Side-chain chemistry of a minibinder for the ribonuclease P protein component

How can a small protein settle against a surface crowded with arginine and lysine, yet interrupted by nonpolar side chains? Charged groups are costly to remove from water without a partner, while nonpolar patches call for a close fit. This is the problem posed by the ribonuclease P protein component from Rhodospirillales, the target of a 68-residue minibinder. Nothing here is measured at the bench: all structures and effects on binding are computed predictions.

Target sequence: MPPTVPRLKRRAEFLKVARQGRKWAAPGLVLQAMSRDGEAPDMRAGFTVSRKVGNAVARNRARRRLKAAAEQILPDWGKPGRDYVLIGRQGTLTRTFPDLVGDLKTALDRVETRRKGGGKGRDARPRRNNAEA

Starting binder: QDYYEFLMSEDSKIYNLSLTFFERKFEEESEEDDYYEEWYARLLDAFEEVVENGMTSADEIEEFIESL

Folding the sequences together gives this model.
Amino acid sequence: MPPTVPRLKRRAEFLKVARQGRKWAAPGLVLQAMSRDGEAPDMRAGFTVSRKVGNAVARNRARRRLKAAAEQILPDWGKPGRDYVLIGRQGTLTRTFPDLVGDLKTALDRVETRRKGGGKGRDARPRRNNAEA
Amino acid sequence: QDYYEFLMSEDSKIYNLSLTFFERKFEEESEEDDYYEEWYARLLDAFEEVVENGMTSADEIEEFIESL
């Protein structure tokens, strides 16, 4: 079966997404998305899962679930010329697969329609403390 | 608690410092090929350590990342 979503292939490509991409945290994943200028129109995806998620078995399972969700959704919901990175988190393992797919759809919508990554985690943030030590 | 919320923060000076030192560290090493997904997981693991250990100065972060 041919893969329908090309992969990011170079360290520098992941770094550009990390520095310049918009980010959205959903219960089942974090999505980063960056628009490439004037290049090939393909979308591309990368997948990563940190140690926080669990041991190697758990991380491999999370990675497979992210890849499956991406292959199902990105061909229709992704945009040309985008580089996407899907980051596993604890919920990648614990959400049902339909919920994980829904999380990806929501994240894709948020990185395109809202500029700032405020999302569900929008805390009013200021911690006005004067701790300068 | 949740470094993913910190990762989404706009005042991520610690995040950007970590990226800079991580990129510099691995620019010197041979980039054999793929496993880029695991390479990025190493970055996230390092960033998690920076946050969990409360490293806030550039010197602390640089020293830690150079030790990887």

Each round makes replacements in the current lead, the best binder so far, beginning with the starting design.

1. What does Phe26Tyr/Glu31Asp do to the design? Result: It ranks about the same and is not kept. Either ring at binder position 26 leaves the backbone hydrogen bond to target Arg11 intact. In the binder's loop, Asp31 trades contact with target Arg11 for a salt bridge to neighboring Arg10, possibly an even exchange.

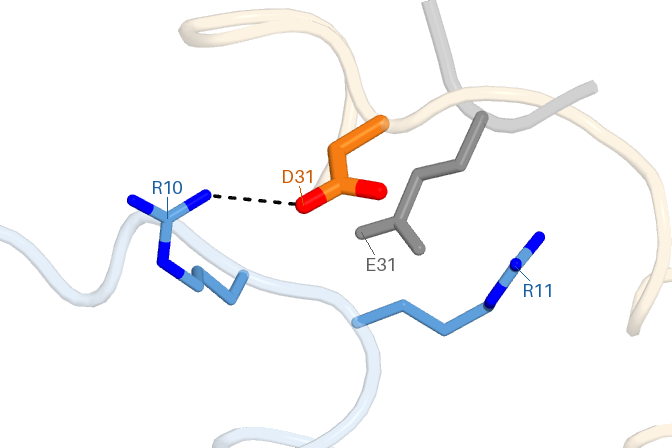
Binder Glu31Asp beside target Arg10 and Arg11, with the old side chain gray, the new one orange and target residues blue. Dashes in these pictures mark polar contacts in a single prediction; only those that persist from model to model count as bonds in the text.

2. How does Met8Gln/Glu29Trp compare with the current lead? Result: It scores below it. Binder Met8 rests against target Lys23 and Trp24, while binder Glu29 only grazes target Arg11. The variant cannot be placed reliably, so the cost could come from the more polar glutamine, the bulky tryptophan or both.

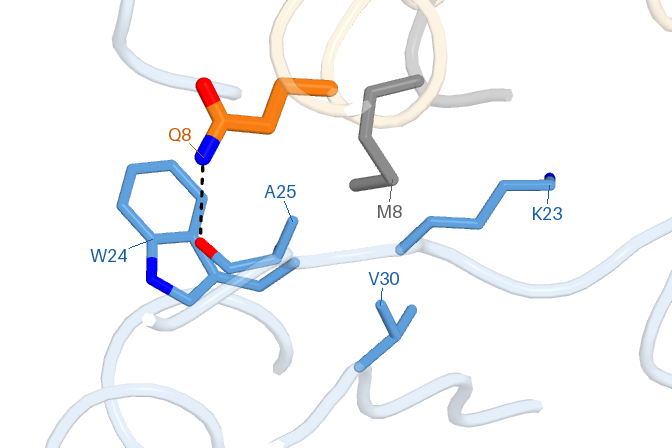
Binder Met8Gln with target Lys23, Trp24, Ala25 and Val30.

3. What follows from Asp2Tyr/Tyr40Thr? Result: The modelled interface deteriorates. Binder Tyr40 lies against target Phe14, Ala18, Thr48 and Val85 and hydrogen-bonds to Gln32; threonine retains only Thr48. Binder position 2 has no lasting contact in either form. Lost nonpolar coverage is a plausible cause, though the replacements are not tested separately.

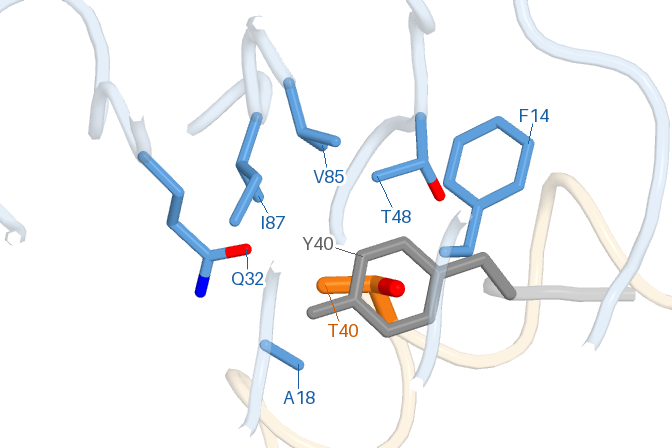
Binder Tyr40Thr among target Phe14, Ala18, Gln32, Thr48 and Val85.

4. Is Asp45Pro expected to help or hurt? Result: It is expected to hurt greatly. Asp45, in the binder's third helix, forms a salt bridge with target Arg51 and a hydrogen bond to its backbone. The variant has no dependable binding position, probably because proline both removes these interactions and disrupts the helix.

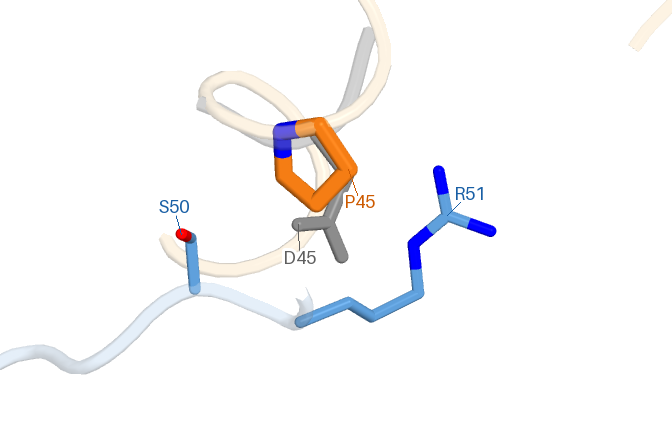
Binder Asp45Pro, laid onto the earlier design's pose, near target Ser50 and Arg51.

5. Where does Tyr15Phe/Glu31Tyr rank? Result: It ranks worse than the current lead. Without the hydroxyl, binder Phe15 touches target Ala18 but cannot hydrogen-bond to its backbone. Binder Tyr31 still meets target Arg11, now without a negative charge. Either loss could explain the decline.

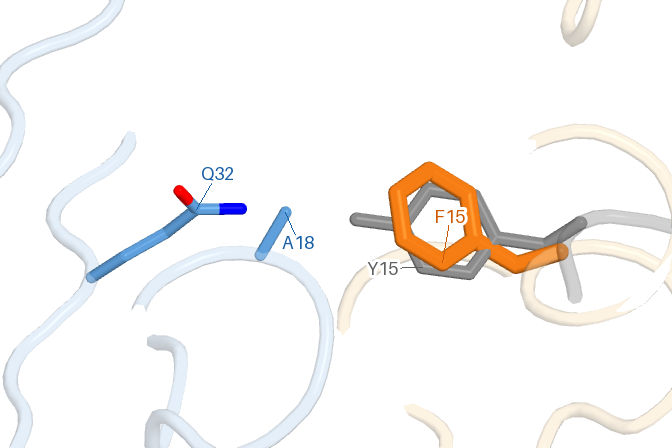
Binder Tyr15Phe beside target Ala18 and Gln32.

6. How does the calculation treat Glu31Arg/Glu37Lys? Result: The pair is strongly disfavored. Binder Glu37 forms salt bridges with target Arg7 and Lys67 and hydrogen bonds along the strand at Phe47 and Thr48, while binder Glu31 lies against target Arg11. No convincing arrangement emerges for the variant, suggesting that this basic surface repels the reversed charges.

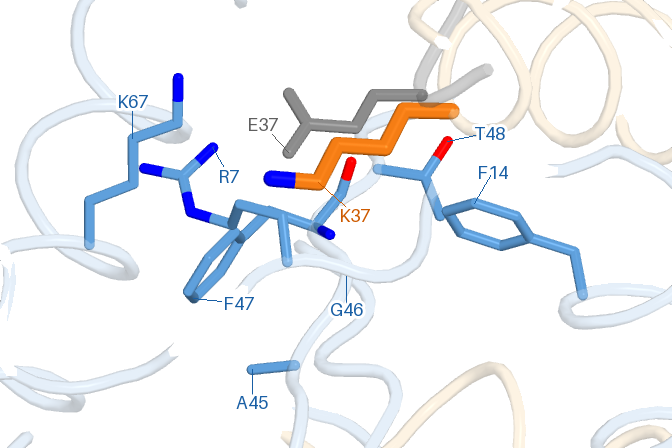
Binder Glu37Lys, overlaid on the earlier design's pose, with target Arg7, Phe47, Thr48 and Lys67.

7. What is the effect of Met8Tyr/Tyr40Gln? Result: The ranking hardly moves, and the current lead stays. Binder Gln40 keeps only target Phe14 and Thr48, while binder Tyr8 holds target Lys23 and exchanges Trp24 for Val30 and Ile87. The binder shifts, bringing its Leu44 against target Thr48 and Ser50. These gains may offset the loss of the ring at position 40.

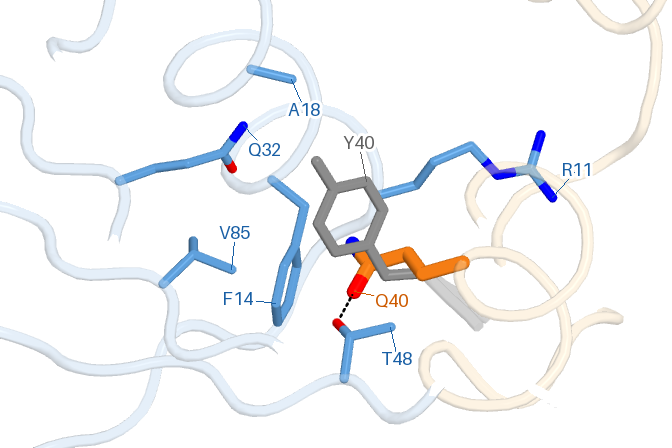
Binder Tyr40Gln with target Phe14, Ala18, Gln32, Thr48 and Val85.

8. How does Glu27Trp/Glu38Phe fare? Result: It scores far below the current lead. Binder Glu27 merely brushes target Arg11, but binder Glu38 forms salt bridges with target Arg59 and Arg63. Aromatic rings cannot replace that charge pairing, which may be why the variant's placement is uncertain, although the tryptophan could also contribute.

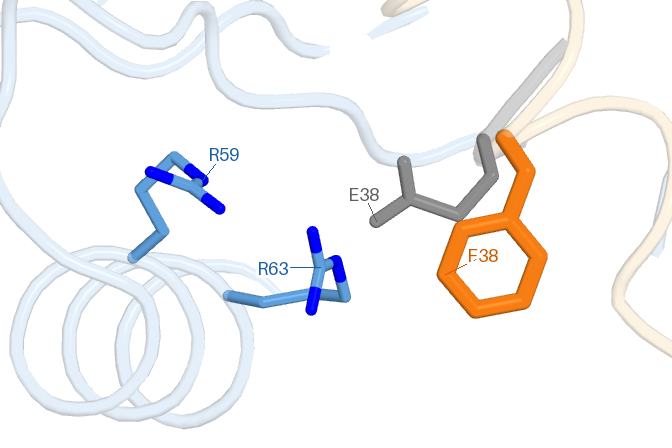
Binder Glu38Phe near target Arg59 and Arg63.

9. What happens with Glu48Trp? Result: It scores about level and is not adopted. Binder Trp48 still leans on target Lys52 but gives up the salt bridge. Contact between the ring and the lysine, with new backbone hydrogen bonds elsewhere, may compensate.

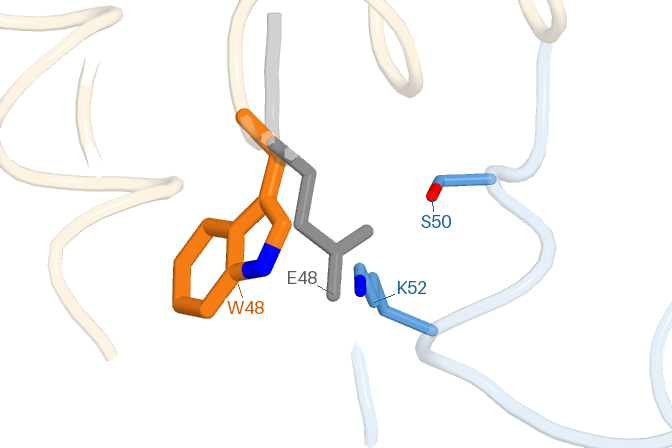
Binder Glu48Trp beside target Ser50 and Lys52.

10. What does Glu31Asp do alone? Result: The calculation shows no real preference, so the current lead stands. The shorter side chain keeps its charge but only skims target Arg11, suggesting that close contact at this loop position matters little.

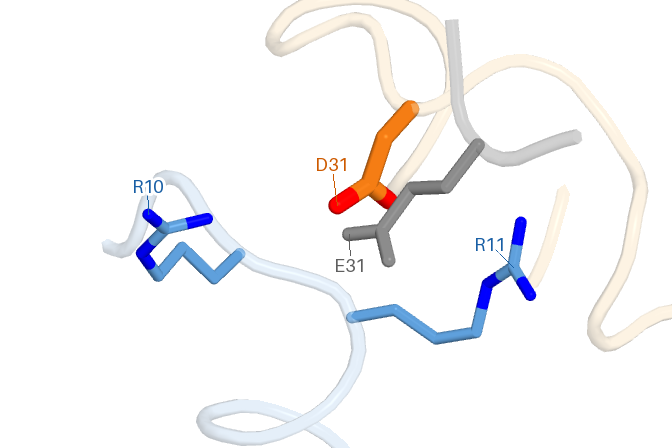
Binder Glu31Asp with target Arg10 and Arg11.

11. Where does Phe26Tyr/Tyr36Leu rank? Result: It ranks better and becomes the current lead. Leu36, in the binder's third helix, keeps the contacts with target Lys9, Arg10 and Phe14 and adds Arg11. Binder Tyr26 preserves its backbone hydrogen bond. Since Phe26Tyr appears neutral from rounds 1 and 10, leucine is the likelier contributor, perhaps fitting better among the hydrocarbon stems of the basic residues, but it is not tested alone.

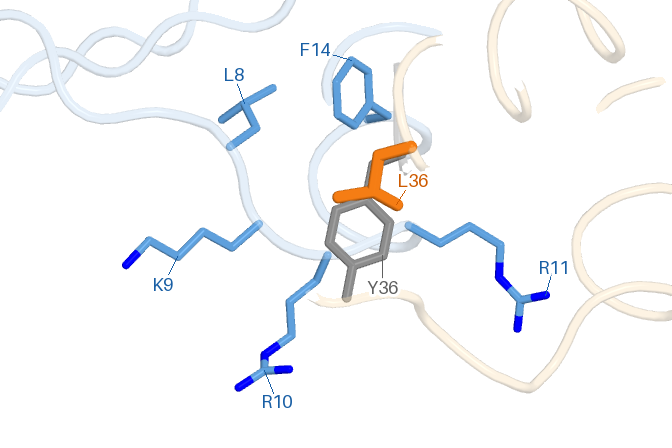
Binder Tyr36Leu among target Lys9, Arg10, Arg11 and Phe14.

12. Is Leu19Phe expected to help or hurt? Result: It is expected to help and is carried forward. Phe19, in the binder's second helix, retains target Ala18 and Arg19 and also reaches Leu15. Binder Trp39 gains contact with target Phe14 as well. The larger side chain probably covers this target helix more fully.

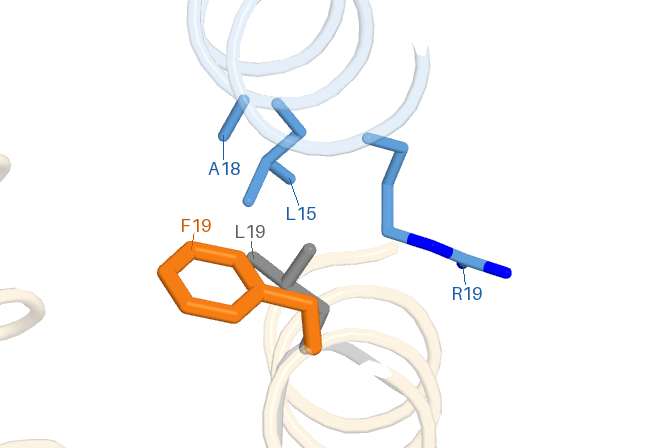
Binder Leu19Phe beside target Leu15, Ala18 and Arg19.

13. What comes of Leu43Val/Asp45Gln? Result: The modelled interface improves, and both replacements join the current lead. Binder position 43 scarcely reaches target Leu15 either way. Going into this round, binder Asp45 hydrogen-bonds to target Ser50 and the Arg51 backbone; glutamine instead lies along Arg51 and hydrogen-bonds to it. Binder Phe22 and Tyr26 also settle onto target Leu15. The gain may reflect either replacement or their combination.

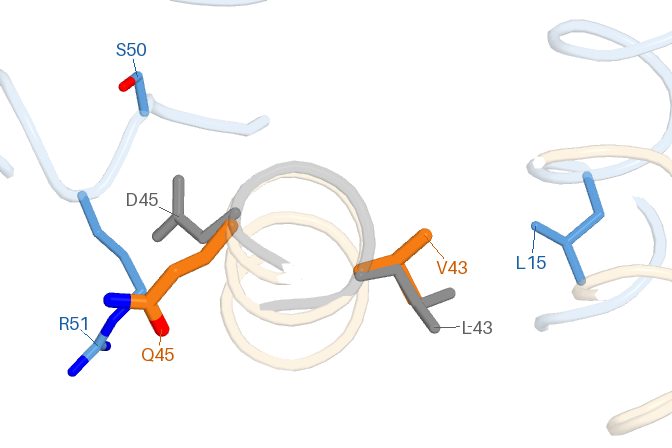
Binder Leu43Val/Asp45Gln with target Leu15, Ser50 and Arg51.

14. How does Glu31Ala/Tyr40Ser compare? Result: It ranks far worse. Binder Glu31 is now at the fringe of target Lys9 and Arg10, whereas binder Tyr40 covers target Phe14, Thr48 and Val85 and hydrogen-bonds to Gln32. The variant finds no reliable placement. Serine likely leaves that patch unfilled, though losing the loop's charge may add to the cost.

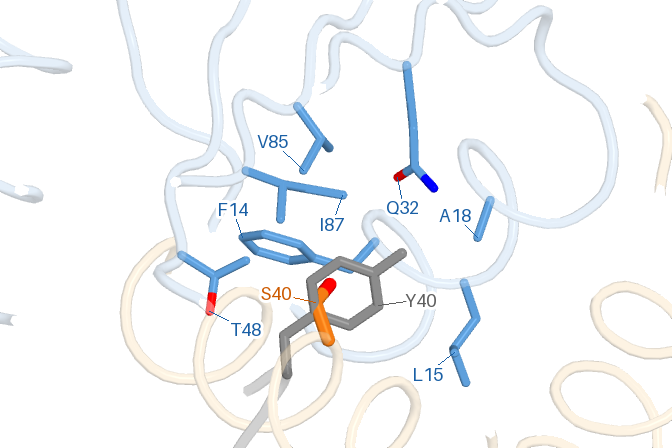
Binder Tyr40Ser, laid onto the earlier design's pose, among target Phe14, Gln32, Thr48 and Val85.

15. What does Glu10Ser/Phe19Leu do? Result: It is disfavored by the calculation. Binder Ser10 loses the glutamate's hydrogen bond to the backbone of target Lys23, and binder Leu19 no longer reaches target Leu15. This agrees with round 12, while leaving the serine's share unresolved.

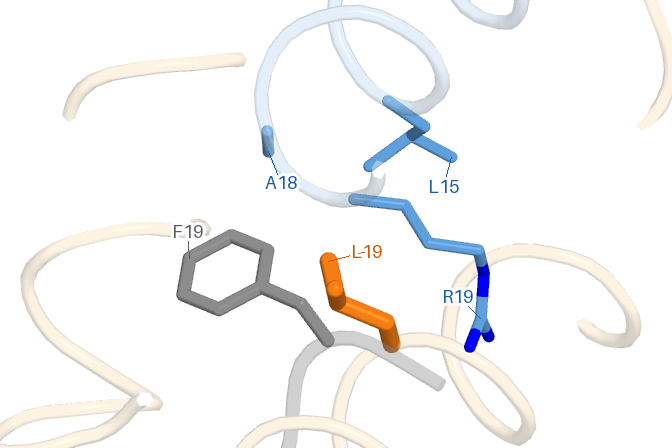
Binder Phe19Leu with target Leu15, Ala18 and Arg19.

16. How does Leu36Arg/Glu52Arg fare? Result: The modelled interface deteriorates sharply. Binder Leu36 nestles among target Lys9, Arg10, Arg11 and Phe14, and binder Glu52 forms a salt bridge with target Lys52. Both arginines would face positive charges, so repulsion plausibly explains why no trustworthy complex emerges.

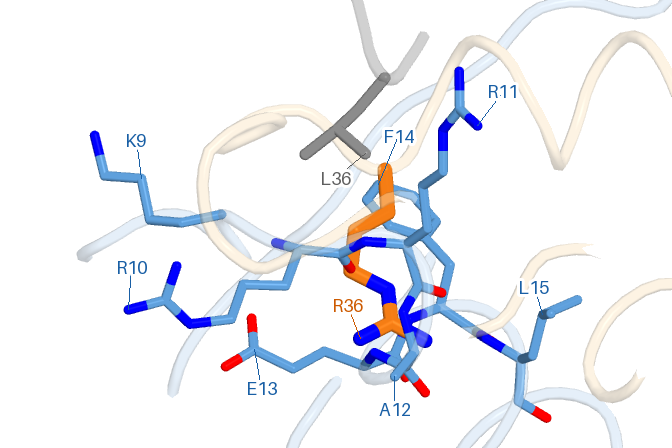
Binder Leu36Arg, overlaid on the earlier design's pose, near target Lys9, Arg10, Arg11 and Phe14.

The best design overall is that of round 13. It carries Leu19Phe/Phe26Tyr/Tyr36Leu/Leu43Val/Asp45Gln, ranks far better than the start and has a confidently predicted interface.

Final binder: QDYYEFLMSEDSKIYNLSFTFFERKYEEESEEDDYLEEWYARVLQAFEEVVENGMTSADEIEEFIESL

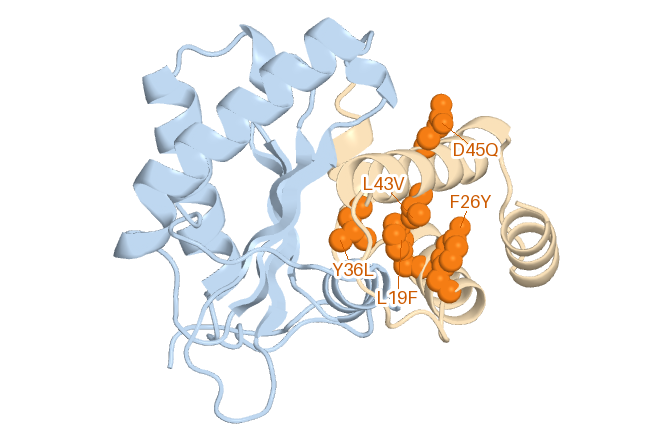
The whole final complex, with the target pale blue, the binder pale orange and side chains that differ from the start as orange spheres.

The predictions favor a binder whose third helix combines acidic and nonpolar side chains. Binder Glu37 pairs with target Arg7, Arg63 and Lys67, binder Glu38 with target Arg51 and Arg59, and binder Glu52 with target Lys52. Around target Phe14, the preferred binder presents Leu36, Trp39 and a large side chain at 40, where tyrosine also bonds to target Gln32. Position 45 need not be acidic, as neutral glutamine can engage target Arg51. On the binder's second helix, the predictions favor phenylalanine at 19 to cover target Leu15, and possibly the hydroxyl of binder Tyr15.

Binder positions 31 and 48 tolerate aspartate and tryptophan, respectively. The changes to avoid are proline at 45 and, judging from paired replacements, positive charges facing the basic clusters, small side chains at 40 and loss of the acid at 38.